Scientist: The target is a bacterial DUF7660 domain-containing protein: MNTKEINTRDDFIKFLENLSSNARNNRSEWESKDLPSYFESMASWVEDMDGYYLNQKLPVPENVNWTFIADILMAARVYE

The starting antibody Fv is: VH: QVQLVQSGAEVKKPGSSVKVSCKASGGKFSYSKYSWVRQAPGQGLEYLGEVAVFDDTTNYNKKFKGRVTITADKSTSTAYMELSSLRSEDTAVYYCARDNFFGSKDGVAFEYWGQGTMVTVSS VL: DVVMTQSPLSLPVTLGQPASISCRSSQSLVASKGYIMLNWFQQRPGQSPRRLIYKASNRSSGVPDRFSGSGSGTDFTLKISRVEAEDVGVYYCMQNARFPDTFGQGTKLEIK

Modelled complex:
């Protein structure tokens, strides 16, 4: 799932539907095995997130937007 | 811990191709980014390109004009670099390097390195 | 491409003395939020490179505190406060502010 294409409310709704399907069908690819661990990973990644954007030569988000929220949700699946 | 083990040395003729493998253990292969860097004998380091395994996104140094192809195989946890139309100046040690696609506490590239693969191009 | 220029290219140092390596970039390495995307690598004889410093001044895990990085914009310095025998090798600066990533020529550090 490419979060760079998540720019509108409708994009984000479809993204969440796809993420739900991914969690159901590709569970073994998720490091976060329950909701508490998912939220912990989310918090840890948001603390460290600047590196993700810098490593891609992208601007670090200064404001909340649909793309940034999608990035958080994707990273929280696997971030330590 | 992450370890990167590369394929063995190769001797190639000009005009042929070489494909170097980089087998990863430890860490999450599917959520990693692999970069390739080479070093000609007695020379410095030169970046070739990268692949983000999760979505197969690649970026190549234009200096190589489409001669480089970087791929990843999730089933074997192995990244590959293929260099075609080999020339004598392609003689170098080729390194793979890894970082986390979603970032890390340090947030930087080239965190882990393979041992290097010598590729010799001679007629 | 961003050109990275190191000075000196050869650096003989007496054991226990300080060493300093300079790196200049052809373009500013300042990225989003003012991060400086300049890295230093060490390559010991016969070994793969190892990252020492990232974001100009941050020491990688396991790197001794005798190594420090500084600089701004286009001018950067790696310092070793007291050179030890295991510091022998080639040191490279590298930028990852703009694609493609580019390295300096390297500085060979030797014990006199």
């Amino acid at each position: 799932m490419n979060t760079k294409e998540i720019n509108t409310r409708d994009d984000f709704i479809k993204f969440l539907e796809n993420l739900s399907s991914n969690a159901r069908n590709n569970r073994s690819e998720w490091e976060s095995k329950d909701l508490p661990s998912y939220f912990e990973s989310m918090a840890s990644w948001v603390e460290d997130m600047d590196g993700y954007y810098l490593n891609q030569k992208l601007p670090v988000p200064e404001n909340v937007n649909w793309t940034f929220i999608a990035d958080i949700l994707m990273a929280a699946r696997v971030y330590e | 811990q992450v370890q990167l083990v590369q394929s063995g040395a190769e001797v190639k003729k000009p005009g042929s191709s070489v494909k170097v493998s980089c087998k990863a253990s430890g860490g999450k292969f599917s959520y990693s980014k692999y970069s390739w860097v080479r070093q000609a004998p007695g020379q410095g380091l030169e970046y070739l390109g990268e692949v983000a395994v999760f979505d197969d996104t690649t970026n190549y140094n234009k200096k190589f004009k489409g001669r480089v192809t970087i791929t990843a195989d999730k089933s074997t946890s192995t990244a590959y670099m293929e260099l075609s139309s080999l020339r004598s100046e392609d003689t170098a040690v080729y390194y793979c390097a890894r970082d986390n696609f979603f970032g890390s506490k340090d947030g930087v590239a080239f965190e882990y390195w393979g041992q290097g693969t010598m590729v010799t191009v001679s007629s | 491409d961003v050109v990275m220029t190191q000075s000196p290219l050869s650096l003989p140092v007496t054991l226990g003395q300080p060493a300093s390596i300079s790196c200049r970039s052809s373009q500013s390495l300042v990225a989003s939020k003012g991060y400086i995307m300049l890295n230093w690598f060490q390559q010991r004889p016969g070994q793969s490179p190892r990252r020492l410093i990232y974001k100009a001044s941050n020491r990688s895990s396991g790197v001794p505190d005798r190594f420090s990085g500084s600089g701004s914009g286009t001018d950067f310095t790696l310092k070793i406060s007291r050179v030890e025998a295991e510091d022998v090798g080639v040191y490279y600066c590298m930028q990852n502010a703009r694609f493609p990533d580019t390295f300096g020529q390297g500085t060979k550090l030797e014990i006199k």

Colleague: Every structure and outcome here is a computed prediction, with no binding measured.

Scientist: Numbering each chain sequentially, how does light-chain Y35W in CDR-L1 fare?

Colleague: It scores below the starting design, which remains our template. Tyrosine hydrogen-bonds to target D50 and rests against D50 and L54 on a helix. Tryptophan keeps that packing and reaches target G51, but loses the hydrogen bond. Nearby, light-chain S32 lets go of target P59 and V60, suggesting that the larger ring disturbs the loop.

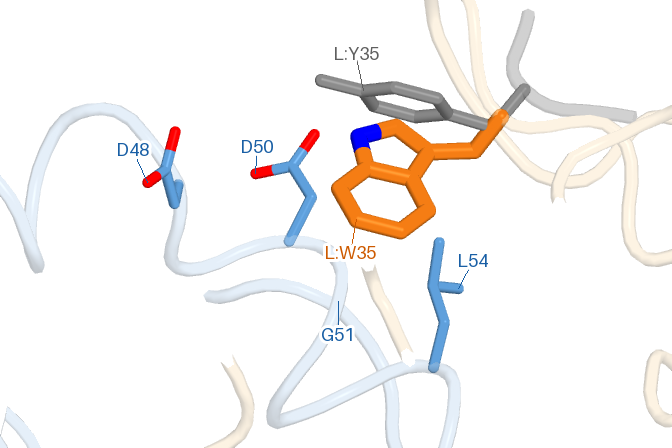
Light-chain Y35W, with the old binder overlaid on the new pose, the old side chain gray, the new orange, and target D48, D50, G51 and L54 blue. Throughout, dashed lines are the polar contacts of just the one model drawn; some don't hold up in repeat predictions, and the text doesn't count them.

Scientist: What about heavy-chain Y31E in CDR-H1 with F102V in CDR-H3?

Colleague: The pair is predicted to be neutral and is not kept. Glutamate stays against target V78 but loses tyrosine's hydrogen bond to R77. Valine retains the backbone hydrogen bond to target W45 and contact with A75, giving up Y52, M74 and V78. The pose also shifts, so neither substitution can be judged separately.

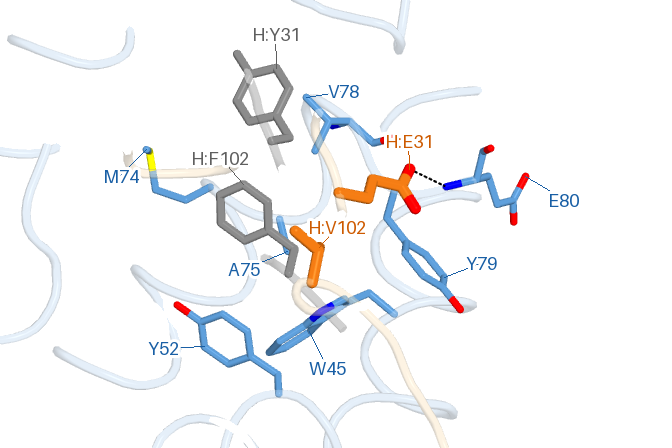
Heavy-chain Y31E and F102V near target W45, Y52, M74, A75 and V78.

Scientist: And heavy-chain G107D, in CDR-H3?

Colleague: It scores level with the template. Glycine grazes target G51 and N55, and aspartate only N55, so the added charge finds no partner. Elsewhere, heavy-chain N100 gains a hydrogen bond to target N55 while heavy-chain Y31 loses its bond to R77, perhaps an even trade.

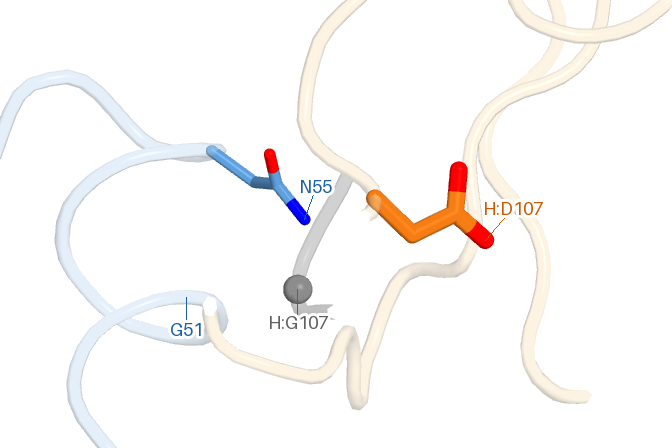
Heavy-chain G107D beside target G51 and N55.

Scientist: The next candidate pairs heavy-chain D55L in CDR-H2 with light-chain K33L in CDR-L1.

Colleague: The prediction is neutral. Heavy-chain D55 has no steady contact, and its replacement only brushes target N2 and K4. The light-chain leucine gives up lysine's salt bridge to target D50, keeps V60 and adds E62. The pairing could conceal a cost of losing that bridge.

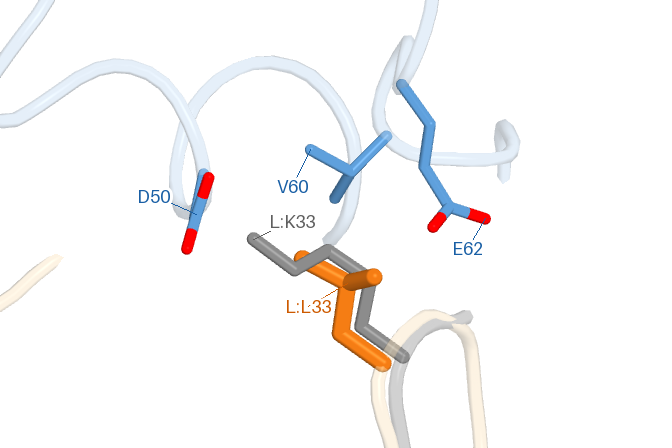
Light-chain K33L with target D50, V60 and E62.

Scientist: How do heavy-chain G103N in CDR-H3 and light-chain R98L in CDR-L3 do?

Colleague: Together they make little difference. Glycine lightly touches target Y52 and Y79, and asparagine only Y79, while arginine and leucine both merely skim target K57. Neither new side chain establishes a firm contact.

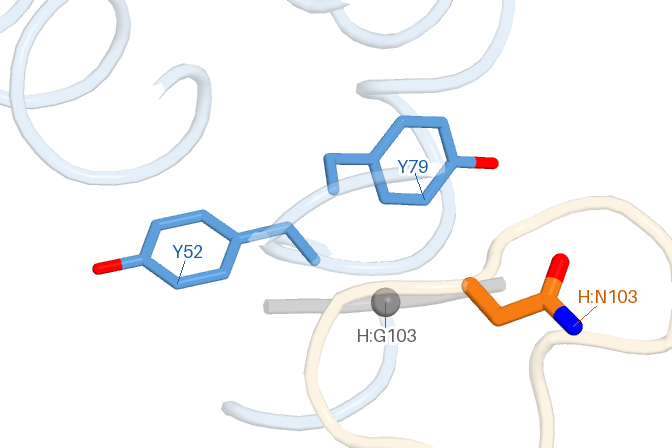
Heavy-chain G103N near target Y52 and Y79.

Scientist: What does light-chain N96D do in CDR-L3?

Colleague: It is predicted to be neutral, so the template is still the starting design. Asparagine sits at the fringe of target L54, N55 and K57. Aspartate could in principle pair with that lysine, but stays marginal and forms no salt bridge.

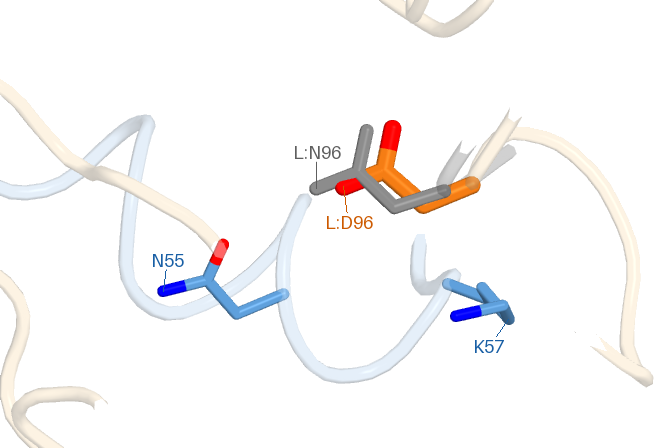
Light-chain N96D beside target N55 and K57.

Scientist: And light-chain S32Y, in CDR-L1?

Colleague: That is predicted to be deleterious. Serine lies against P59 and V60 in a target loop and hydrogen-bonds to the V60 backbone. Tyrosine meets L58 and P59 instead, without that bond. Its hydroxyl probably reaches too far to stand in for serine's.

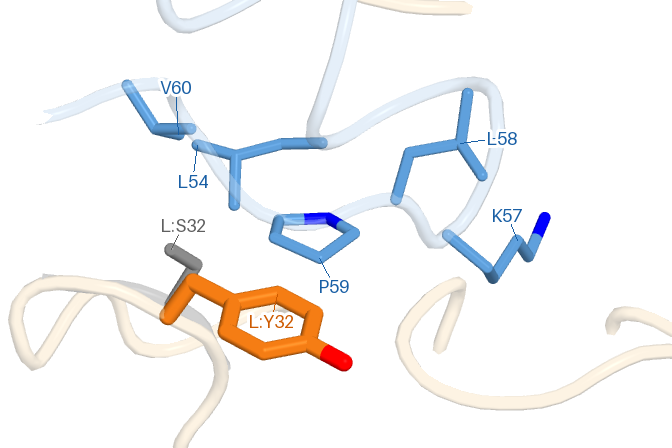
Light-chain S32Y with target L58, P59 and V60.

Scientist: What about heavy-chain F54Y in CDR-H2 with light-chain D101E in CDR-L3?

Colleague: This candidate scores about the same as the template and is set aside. Both substitutions preserve the existing chemistry: the aromatic ring still leans on target M74, and the longer acid still forms a salt bridge with target K57.

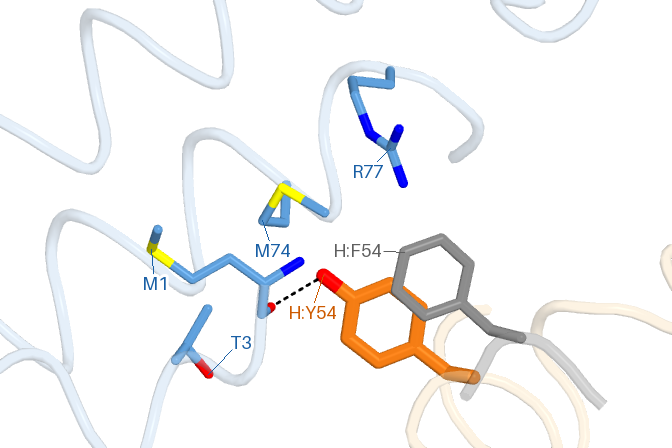
Heavy-chain F54Y among target M1, T3, M74 and R77.

Scientist: Returning to CDR-L1, how does light-chain Y35K fare?

Colleague: It scores below the template. Lysine might seem a natural partner for target D50, yet it forms no salt bridge and loses tyrosine's hydrogen bond and packing there, keeping only L54. Heavy-chain K28 also loses its bridge to target E31. As with tryptophan, the missing D50 hydrogen bond is a plausible cause.

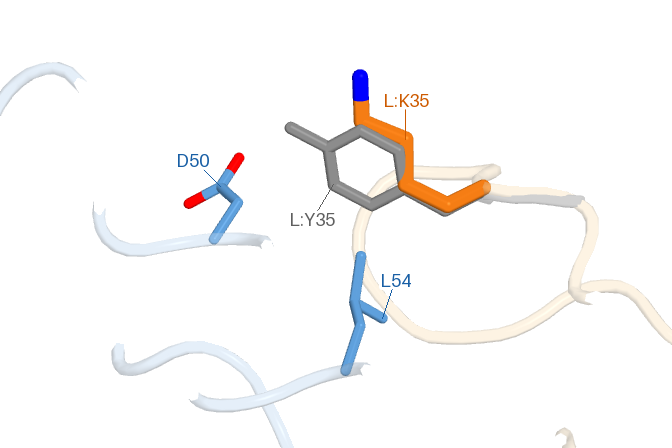
Light-chain Y35K beside target D50 and L54.

Scientist: And light-chain K33F, in the same loop?

Colleague: The predicted effect is deleterious. Phenylalanine contacts target V60 and E62 but cannot replace the salt bridge to D50. Leucine makes the same exchange in a neutral pair, so the lost bridge may not be the whole explanation; ring bulk or leucine's accompanying substitution could account for the difference.

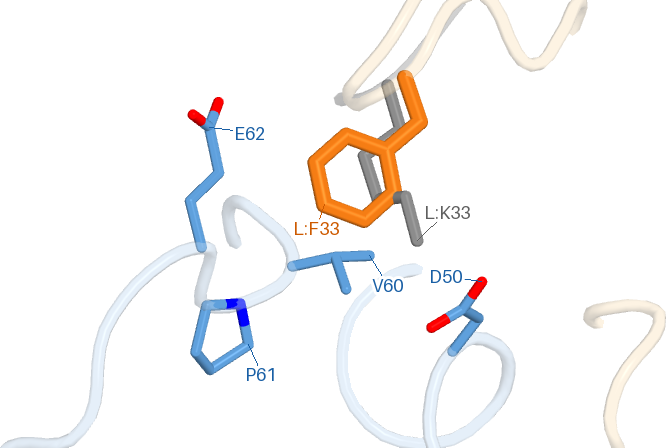
Light-chain K33F with target D50, V60, P61 and E62.

Scientist: What happens with heavy-chain F54W in CDR-H2 plus light-chain A31Y in CDR-L1?

Colleague: They come out neutral, leaving the template unchanged. The heavy-chain ring swaps target M74 for Q56. Where alanine hardly reaches target L54, tyrosine covers L54, K57 and L58 and hydrogen-bonds to the K57 backbone. However, light-chain S32 loses its packing against target V60, so gains and losses may cancel.

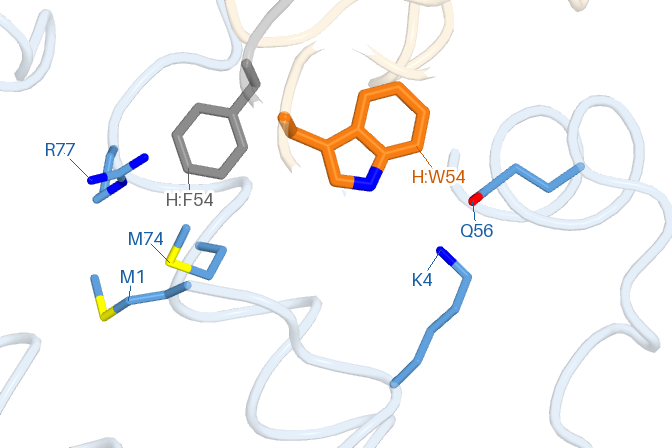
Heavy-chain F54W near target K4, Q56 and M74.

Scientist: How about heavy-chain F102L alone, in CDR-H3?

Colleague: It is predicted to be beneficial and becomes the template. Leucine keeps the backbone hydrogen bond to target W45 and the packing against Y52 and A75, exchanging M74 and V78 for Y79. Heavy-chain Y31 moves from target R77 to Y79, and heavy-chain N100 gains a backbone hydrogen bond to N55. Leucine may fit this hydrophobic patch more easily than a rigid ring, while reaching further than valine.

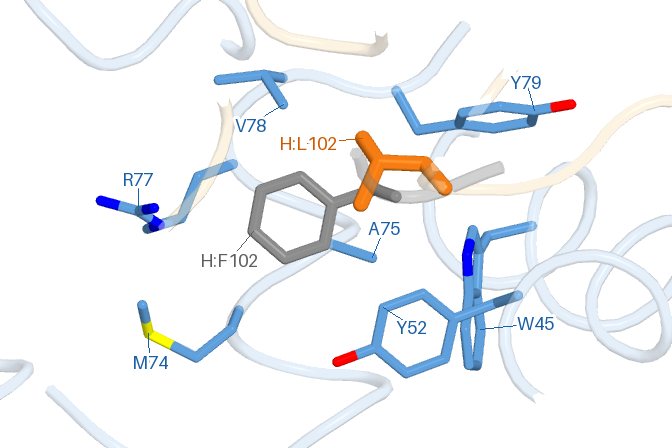
Heavy-chain F102L among target W45, Y52, M74, A75, V78 and Y79.

Scientist: And its neighbor, heavy-chain F101Y?

Colleague: This scores above the new template and is carried forward. The ring still lies against target Y52 and Q56, and adds packing and a backbone hydrogen bond with N55. Heavy-chain F54 also picks up target A75 and V78. The benefit may therefore come from better seating against the helices, rather than directly from the added hydroxyl.

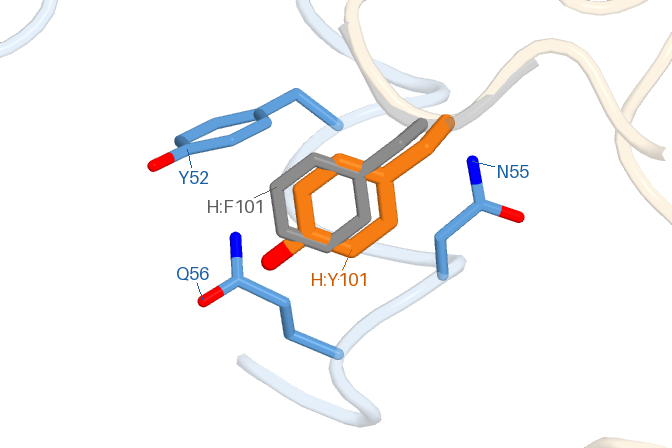
Heavy-chain F101Y with target Y52, N55 and Q56.

Scientist: What do heavy-chain S30I and Y31I do in CDR-H1?

Colleague: The pair is predicted to be beneficial, and both join the template. Position 30 goes from grazing target V78 to packing against it, a good match of aliphatic side chains, while position 31 largely withdraws from Y79. Hydrogen bonds also appear between heavy-chain K28 and the target V78 backbone, and between light-chain N96 and target K57. Neither substitution can take the credit alone.

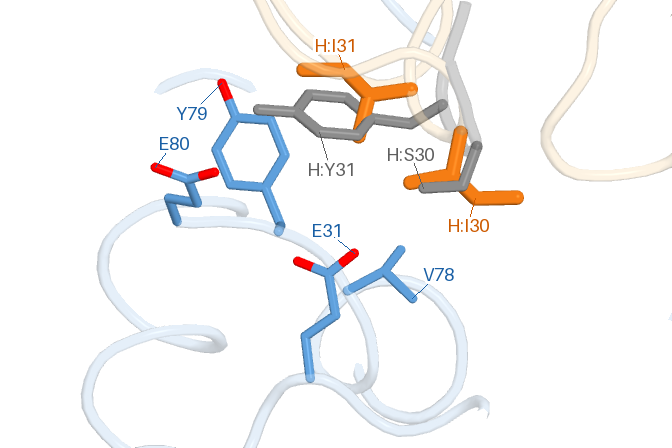
Heavy-chain S30I and Y31I near target E31, V78, Y79 and E80.

Scientist: What about heavy-chain A109G in CDR-H3 together with light-chain N96D?

Colleague: That candidate scores above the template and replaces it. Neither alanine nor glycine steadily touches the target, and aspartate loses the backbone hydrogen bond to target K57, so local contacts don't explain it. Elsewhere, heavy-chain G103 gains backbone-to-backbone hydrogen bonds with target G51 and Y52, as CDR-H3 gives up bonds to Y79 and D48. Glycine may let the loop resettle, but N96D's neutral result comes from an older template, so the credit stays with the pair.

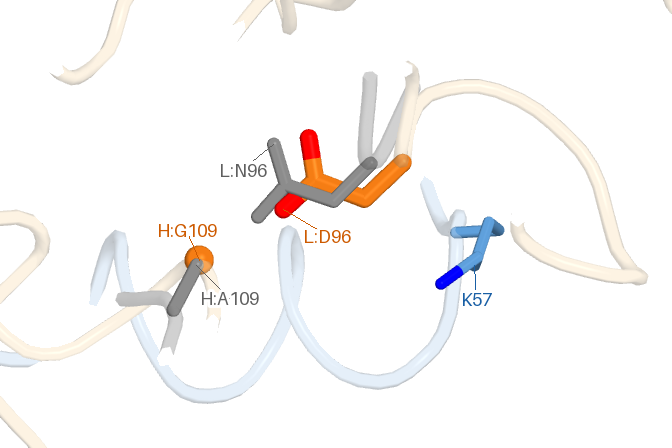
Light-chain N96D and heavy-chain A109G, with target K57.

Scientist: How does heavy-chain L102F, restoring the original residue, fare here?

Colleague: It scores far below the template, so leucine stays. Phenylalanine keeps target W45, Y52 and Y79 but trades A75 for V78. Heavy-chain G103 loses its backbone bonds to target G51 and Y52, and heavy-chain F54 loses A75. The ring seems incompatible with the close backbone approach this loop now makes.

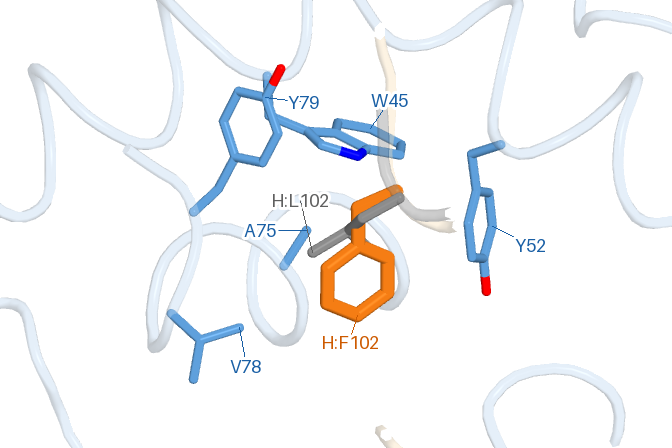
Heavy-chain L102F among target W45, Y52, A75, V78 and Y79.

Scientist: And light-chain K33S with Y35F, in CDR-L1?

Colleague: Together they are predicted to be deleterious and are dropped. Serine still touches target V60 and phenylalanine L54, but their salt bridge, hydrogen bond and packing with D50 all disappear. Light-chain S32 also loses its bond to the target V60 backbone. This suggests that D50 needs polar partners, though the two effects cannot be separated.

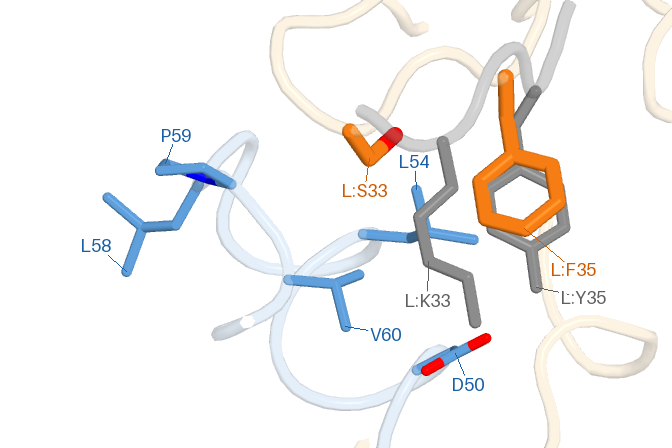
Light-chain K33S and Y35F beside target D50, L54 and V60.

Scientist: Which design comes out best overall?

Colleague: The one carrying heavy-chain S30I, Y31I, F101Y, F102L and A109G with light-chain N96D. It scores far above the start, and its interface is predicted with confidence.

Its sequence is: VH: QVQLVQSGAEVKKPGSSVKVSCKASGGKFIISKYSWVRQAPGQGLEYLGEVAVFDDTTNYNKKFKGRVTITADKSTSTAYMELSSLRSEDTAVYYCARDNYLGSKDGVGFEYWGQGTMVTVSS VL: DVVMTQSPLSLPVTLGQPASISCRSSQSLVASKGYIMLNWFQQRPGQSPRRLIYKASNRSSGVPDRFSGSGSGTDFTLKISRVEAEDVGVYYCMQDARFPDTFGQGTKLEIK

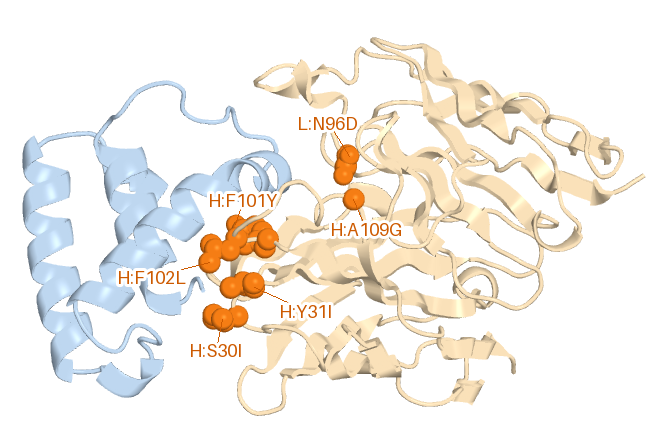
The whole final complex, with the target pale blue, the binder pale orange and side chains that differ from the start as orange spheres.

Scientist: So what does this target want from a binder?

Colleague: The predictions favor a CDR-H3 lying close against target G51, Y52 and N55. On the heavy chain, that means tyrosine at 101, a medium-sized aliphatic leucine at 102, and a backbone at G103 placed to hydrogen-bond. Heavy-chain F54 and I30 add hydrophobic cover around target V78, though I30 is supported only together with I31, as heavy-chain G109 is with light-chain D96.

On the light chain, they favor keeping the polar contacts: a small S32 for the target V60 backbone, K33 and Y35 for target D50, and an acid at 101 for target K57. They argue against bulky aromatics at light-chain 32 or 33, replacements for light-chain Y35 that lose its hydrogen bond, and above all phenylalanine at heavy-chain 102 once the loop sits close to the target.